# A Two-Helix Minibinder on a Bacterial Beta-Barrel Protein

The starting design was a 65-residue minibinder whose two helices lay against the strands and loops of a bacterial outer membrane protein containing a beta-barrel domain.

Target sequence: MLRKITLMVASAVAAFAMNSAGININNEDLELNANLDIGQFNENVEPETMYVGIKFLDADNSNRVNDDALYEVGFLMKKAMGESGLKIGLGVKANYTKDYTTLPLGIVFDYALPMKTIVPMSLGADIYYAPKVLSFSDANKYFEYRLEYDAEVIDHGHVVLGYRHIKTDYDDARGDFTYNASAYVGFNFEF

Starting design: SNEFMLKFFKGMMNLFKMMRSRMKSELKKAQDDADKDEDKIMELKIMITLVKMPMELLRELTKNN

Backbone model:
């Protein structure tokens, strides 16, 4: 009974497109993501302002310094800047892969394009950084940025074109290593 | 339930407190170092300021539950 009620509530909330899941691909990499809108679980949190997310990136690294997947759990708070279409967010991540864990902090920008188009479109950008004191095990620093173009081509269904750049400074001879710097196409579904 | 979310918000608050504490300790070391690294000092000041904002929001959310 409780599980059926929980599934019914989750289904009803998903009708308002509060959560998302997606896949980003190119000819060498696979990235999966999912985000949960915390506003659906707490009446003091406005919808579309606070998220918990996970991400998995299986990147093909040519020099094999680190060919393991990168796992992420993230917490993000966003706020709309009036009615301009711009949202600014602040976030923290826990990134895990072979030989290190980091806790980067970041700034996120989302801009809903005001153009009269057949489908809604937006631009996104983020930047995340972990200094040495928030980088653990073999990492000295972590740096990531991401740029995305998003088009909602069907209700709750998005096509994404993006670019990500992920770099780790190791505290040994591996030095400054670019884990991934690649463009991708993605599909993101709200529920 | 509100109980689970309260535990989650308190956990996130503790994470931010730990991150801030580590950065403040490193900032003090950098400021006290005879060979000052001004870029490191500025970096840490910016990061400490950034972490304060989510902490303030979470404090409000945990105070009223």

The interface was largely hydrophobic. Binder helix 1 ran from target I38 and F41, across F75 and V92, to the target loop carrying V133 and F136. Helix 2 returned from target Y129, over L105 and M77, to the target loop carrying N44 and V45. All structures and binding effects here came from computation, not measurement.

## 1. R22W and M47G

Binder R22 hydrogen-bonded to the backbone of target V133 and leaned on F136, while binder M47 covered target L105, Y129 and P131. The computed result was much weaker binding, and the starting design remained the running best.

The mutant could not be placed reliably on the target. Tryptophan lacks arginine's flexible reach, and glycine removes packing and destabilizes helices, so either could have been responsible.

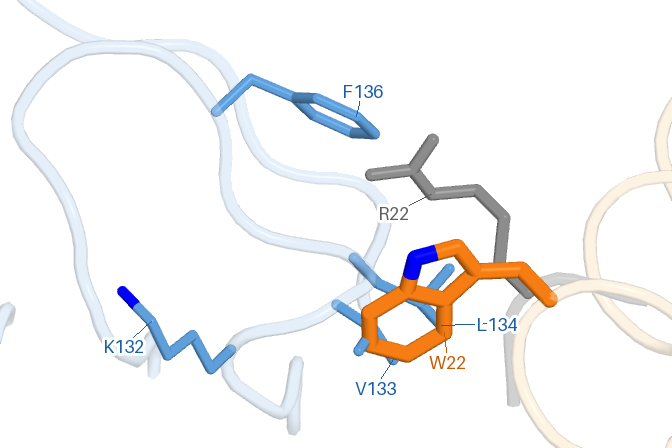
R22W, overlaid on the starting pose near target V133 and F136, with the old side chain gray, the new one orange and target residues blue. Throughout, dashed lines are the polar contacts of just the one model drawn; the description keeps to bonds found in a majority of the models.

## 2. R22F and N65S

Binder R22 bonded to the target V133 backbone, and the binder's last residue, N65, bonded to target N44. Against the target, R22F with N65S made for a far worse predicted binder.

F22 rested on target V133 and F136, but its ring could not donate a hydrogen bond, and S65 found no lasting partner. Losing polar anchors at both ends of the interface was a plausible cause.

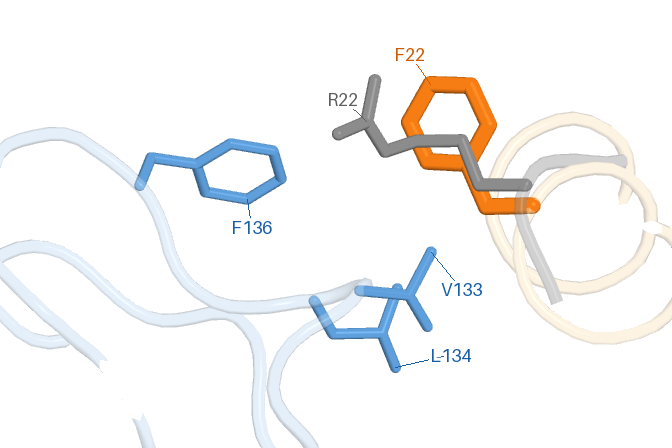
R22F beside target V133, L134 and F136.

## 3. L50V and L58I

In binder helix 2, L50 lay on target I107 and L58 grazed target F75. This mutant was predicted to engage the target about as strongly as the running best did, and was not kept.

V50 only brushed target L105, and I58 target M77. Neither leucine seemed to contribute much that another aliphatic residue could not.

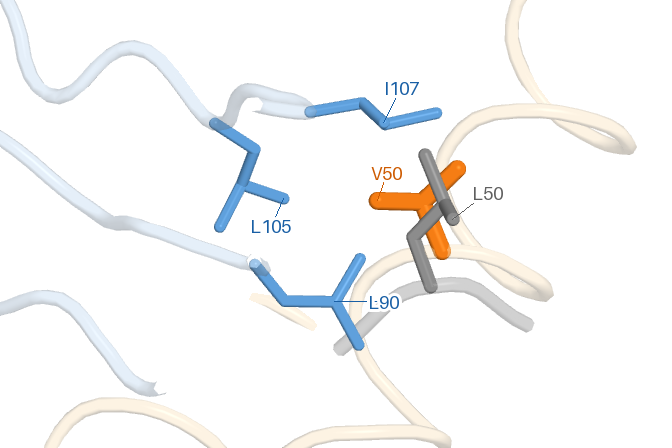
L50V near target L90, L105 and I107.

## 4. R22K and E43D

Binder R22 and E43 hydrogen-bonded to target V133 and Y129, respectively. Weaker binding was computed for the pair.

K22 still touched target V133 and F136, and D43 touched target Y129, but both bonds were gone. Preserving charge was apparently not enough, since a hydrogen bond also depends on side-chain length and geometry.

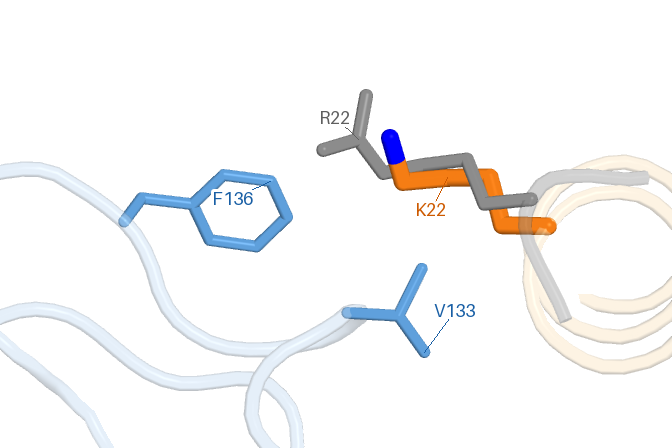
R22K beside target V133 and F136.

## 5. K52Q and L61Y

Binder K52 had no stable target contact, while L61, late in helix 2, sat against target N44 and V45. These mutations made for a far better predicted binder, which became the running best.

Q52 stayed off the interface. Y61 kept the leucine's partners and also reached target M50. Elsewhere, binder L50 gained target L105, and binder P54 shifted from target M77 to L90. The larger aromatic surface was the likelier source of the gain, although neither mutation was tested alone.

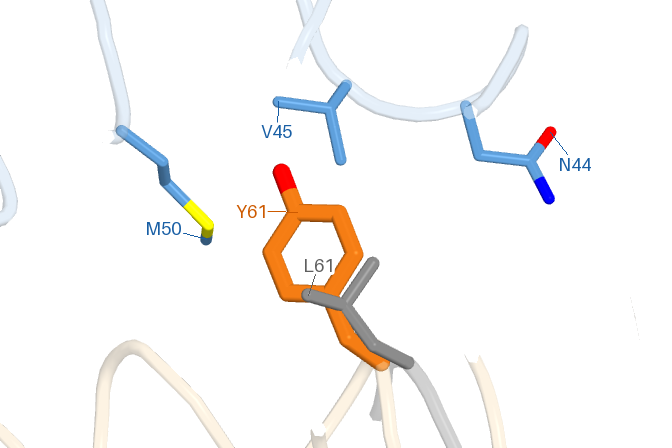
L61Y with target N44, V45 and M50.

## 6. F8K and V51I

Binder F8 nestled among target I38, V52 and F75, and binder V51 met target L105. The mutant was modelled as engaging the target far less strongly than the running best did.

I51 added target V92, but K8 made no steady contact, and neighbouring binder F9 lost target V45 and M50. A charged amine probably suited this nonpolar patch poorly, though extra bulk at binder position 51 may also have hurt.

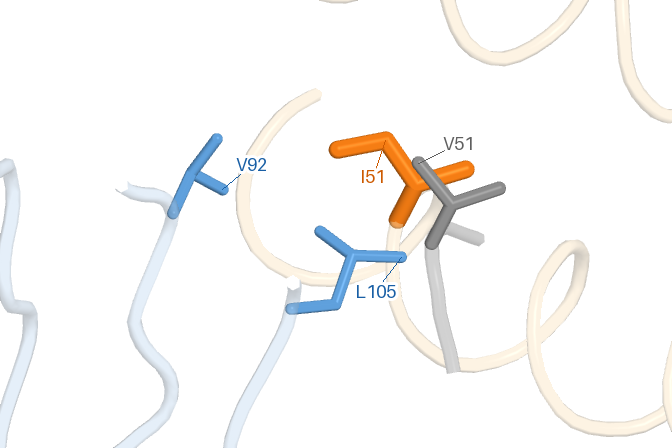
V51I beside target V92 and L105.

## 7. E43R and L50I

Binder E43 hydrogen-bonded to target Y129, and binder L50 spanned target L105 and I107. The computation gave weaker binding to the target.

R43 merely skimmed target Y129, I50 kept only target I107, and binder M47 lost target P131. Glutamate can accept a hydrogen bond from a tyrosine hydroxyl, whereas arginine's side chain is a donor, which may explain part of the decline.

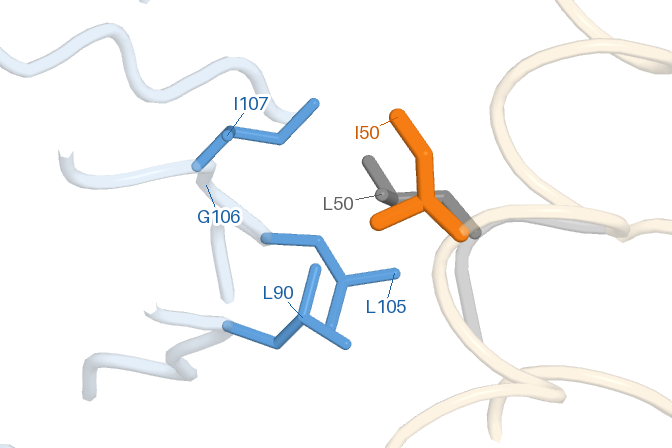
L50I near target L90, L105 and I107.

## 8. F9L and E43V

Binder F9 lay among target I38, V45 and M50, while binder E43 bonded to target Y129. Against the target, the pair made for a much worse binder in the prediction.

L9 scarcely reached target V45 and M50, and V43 touched target Y129 without bonding. Leucine may have been too small to replace the ring, with the missing bond adding to the cost.

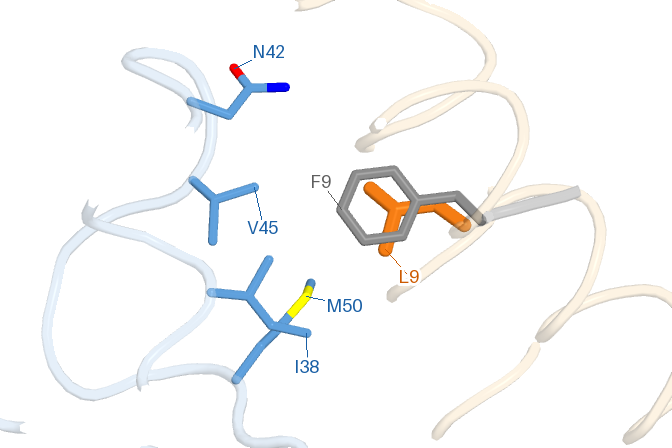
F9L among target I38, N42, V45 and M50.

## 9. M5L and V51M

Binder M5 rested on target F41, and binder V51 on target L105. This mutant was expected to engage the target far less strongly than the running best did.

Both new side chains kept the same partners, and only binder L50 lost its hold on target L105. The contacts did not explain so large a drop.

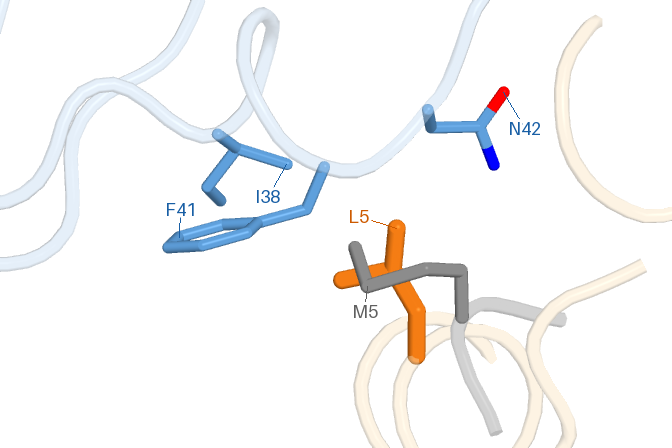
M5L near target I38, F41 and N42.

## 10. M23V and L57A

Binder M23 touched target V133 and L134, and binder L57 touched target M77. Essentially unaltered binding was computed, and the running best stood.

V23 retained target L134 and A57 still met target M77, although binder M47 lost target L105. Both positions appeared to tolerate smaller nonpolar residues.

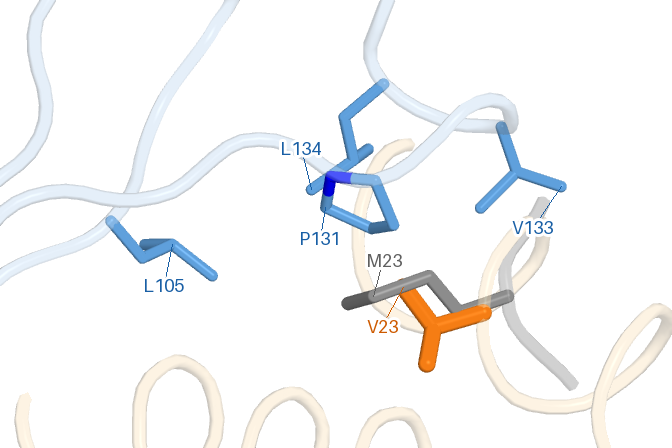
M23V near target P131, V133 and L134.

## 11. E26I and P54I

Binder E26 leaned on target V133, and binder P54, within helix 2, on target L90. The mutations made for a practically unchanged predicted binder and were not carried forward.

I26 stayed on target V133, while I54 spread over target M77, L90, G91 and L105. Binder E60 gained a salt bridge with target K79, and binder Y61 traded target N44 and V45 for T49 and M77. The broader contact brought no evident gain, perhaps because other effects offset it.

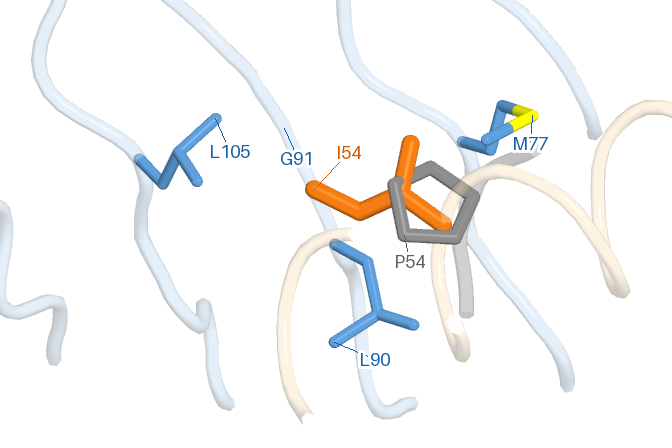
P54I with target M77, L90, G91 and L105.

## 12. L44F and Y61M

Binder L44 grazed target V133, and binder Y61 covered target N44, V45 and M50. In the model, this mutant engaged the target less strongly than the running best did.

F44 settled on target P131 and V133, but M61 lost target N44, and binder L50 lost target L105. The result was consistent with a preference for tyrosine at binder position 61, though a cost from F44 could not be excluded.

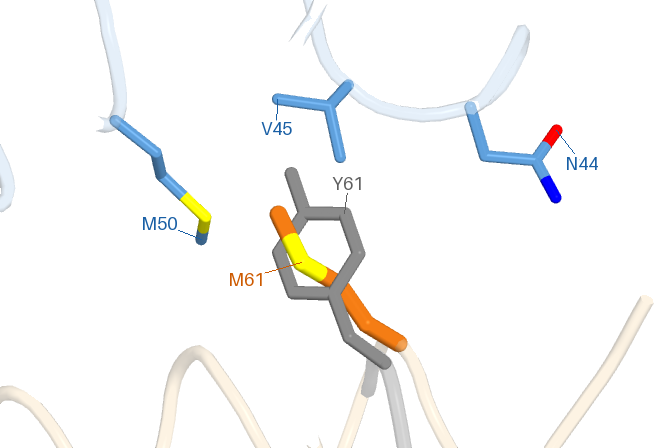
Y61M beside target N44, V45 and M50.

## 13. R22K and L50A

Binder R22 bonded to the target V133 backbone and touched F136, while binder L50 lay across target L105 and I107. Computed binding was about the same, so the running best was retained.

K22 kept only target F136, and A50 just brushed target L105. Both the arginine's bond and the leucine's bulk seemed dispensable here. That pointed toward E43D as the costlier mutation in mutant 4, although the backgrounds differed.

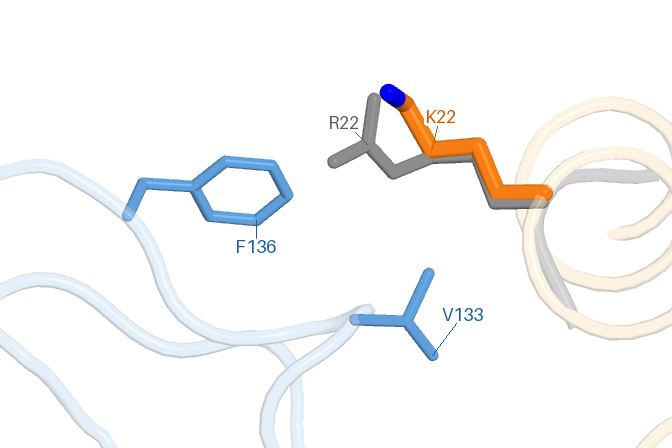
R22K with target V133 and F136.

## 14. F9P and L58F

Binder F9 contacted target I38, V45 and M50, and binder L58 contacted target M77. Against the target, this pair made for a far worse predicted binder.

F58 reached target M50, F75 and M77, and binder Y61 moved from target N44 and V45 to T49, but P9 had no stable contact. Proline removed the aromatic ring and may have distorted helix 1, probably outweighing any benefit from F58.

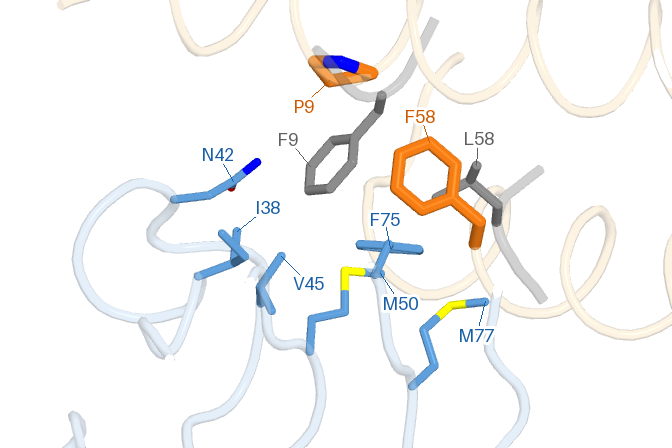
L58F and F9P among target I38, V45, M50, F75 and M77.

## 15. P54H and L58F

Binder P54 sat on target L90, and binder L58, one turn along, on target M77. The mutant was predicted to engage the target more strongly than the running best did, and took its place.

H54 met target M77, L90, G91 and L105 and hydrogen-bonded to the G91 backbone, which glycine leaves accessible. F58 covered target M50, F75 and M77. Binder E60 formed a salt bridge with target K79, and binder Y61 shifted toward target T49. Similar rearrangements had accompanied P54I without a gain, so the histidine's bond, the phenylalanine's packing or both probably mattered.

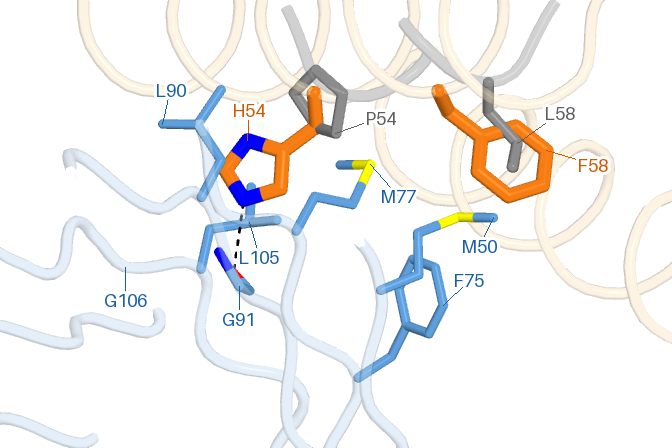
P54H and L58F with target M50, F75, M77, L90, G91 and L105.

## 16. E26L and N64D

Binder E26 touched target V133, while N64, in the binder's tail, lay against target N44 and made a backbone hydrogen bond with it. Much weaker binding was computed for these mutations.

L26 kept target V133, but D64 disengaged. Binder F8 also lost target I38 and V52, and binder F16 lost target F75. Since the similar E26I had been tolerated in mutant 11, the newly charged tail was the likelier cause.

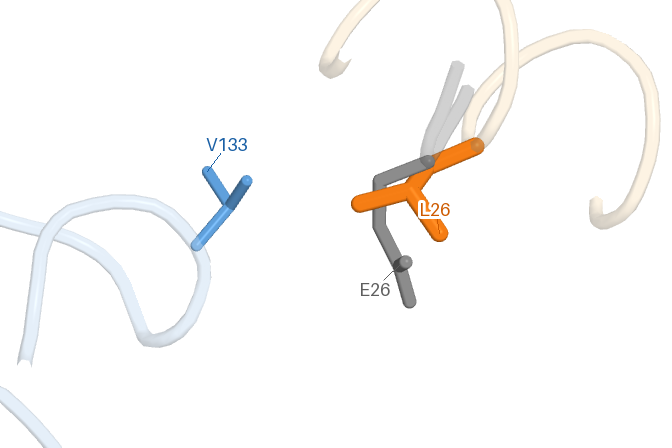
E26L beside target V133.

## 17. F9Q and V51F

Binder F9 now rested on target V45 and M50, and binder V51 on target L105. The pair made for a far worse binder in the model.

Q9 found no steady partner. F51 stayed on target L105, but binder L50 lost that contact and binder H54 lost target M77. Polar glutamine probably could not replace the ring, and F51 may have crowded its neighbours.

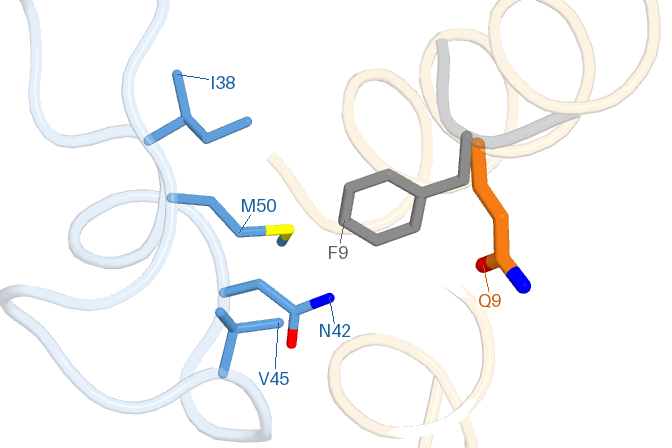
F9Q near target I38, N42, V45 and M50.

## 18. F8E and R22F

Binder F8 occupied the patch of target I38, V52 and F75, while binder R22 bonded to target V133 and touched F136. This mutant was predicted to engage the target less strongly than the running best did.

E8 made no lasting contact, F22 touched only target V133, and the binder's tail lost its hydrogen bonds to target N42 and N44. Like lysine, glutamate seemed ill suited to the nonpolar patch, although R22F may have shared the cost.

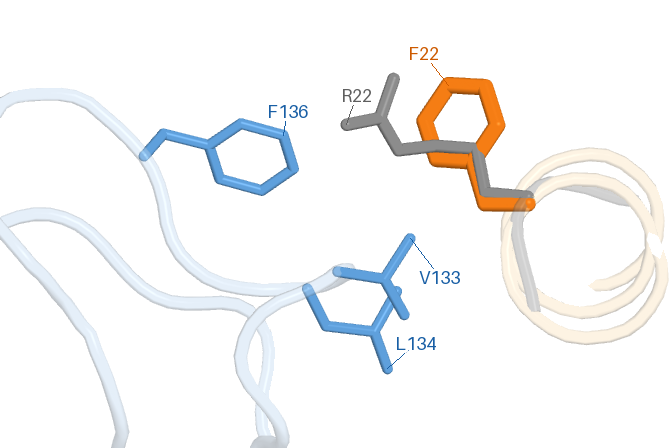
R22F with target V133, L134 and F136.

## What the predictions favored

The best design overall was mutant 15, carrying K52Q, P54H, L58F and L61Y. It had a confidently modelled interface and was predicted to bind far better than the start.

Final design: SNEFMLKFFKGMMNLFKMMRSRMKSELKKAQDDADKDEDKIMELKIMITLVQMHMELFREYTKNN

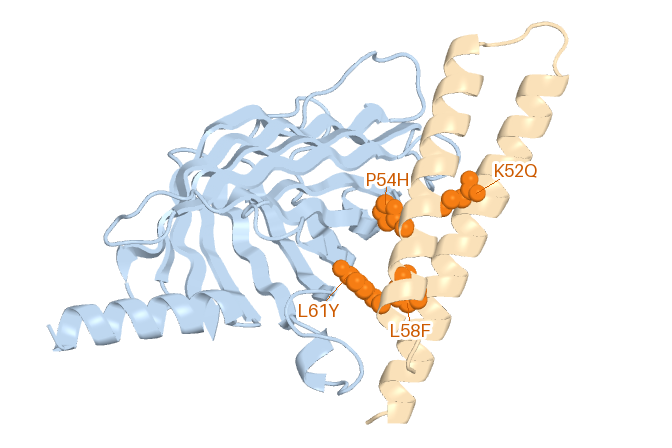
The final complex, with the target pale blue, the binder pale orange and side chains that differ from the start as orange spheres.

Because mutations came in pairs, preferences at single positions remained inferences. The predictions favored an aromatic cluster of binder F8, F9, F58 and Y61 over the hydrophobic surface around target I38, M50, F75 and M77. Binder M12, F16, M19 and M47 continued that nonpolar face toward target L105 and L134.

The favored polar residues were binder H54 at the target G91 backbone, E43 at target Y129 and N64 at target N44, with binder E60 pairing with target K79. Binder position 22 accepted arginine or lysine, and positions 23, 50 and 57 tolerated smaller nonpolar side chains.

The predictions argued against a charge at binder position 8 or 64, replacing F9 or E43, enlarging V51, or placing an aromatic ring at position 22. Overall, they favored a continuous hydrophobic face, with rings on the target's broad nonpolar patches and polar groups where a partner lay within reach.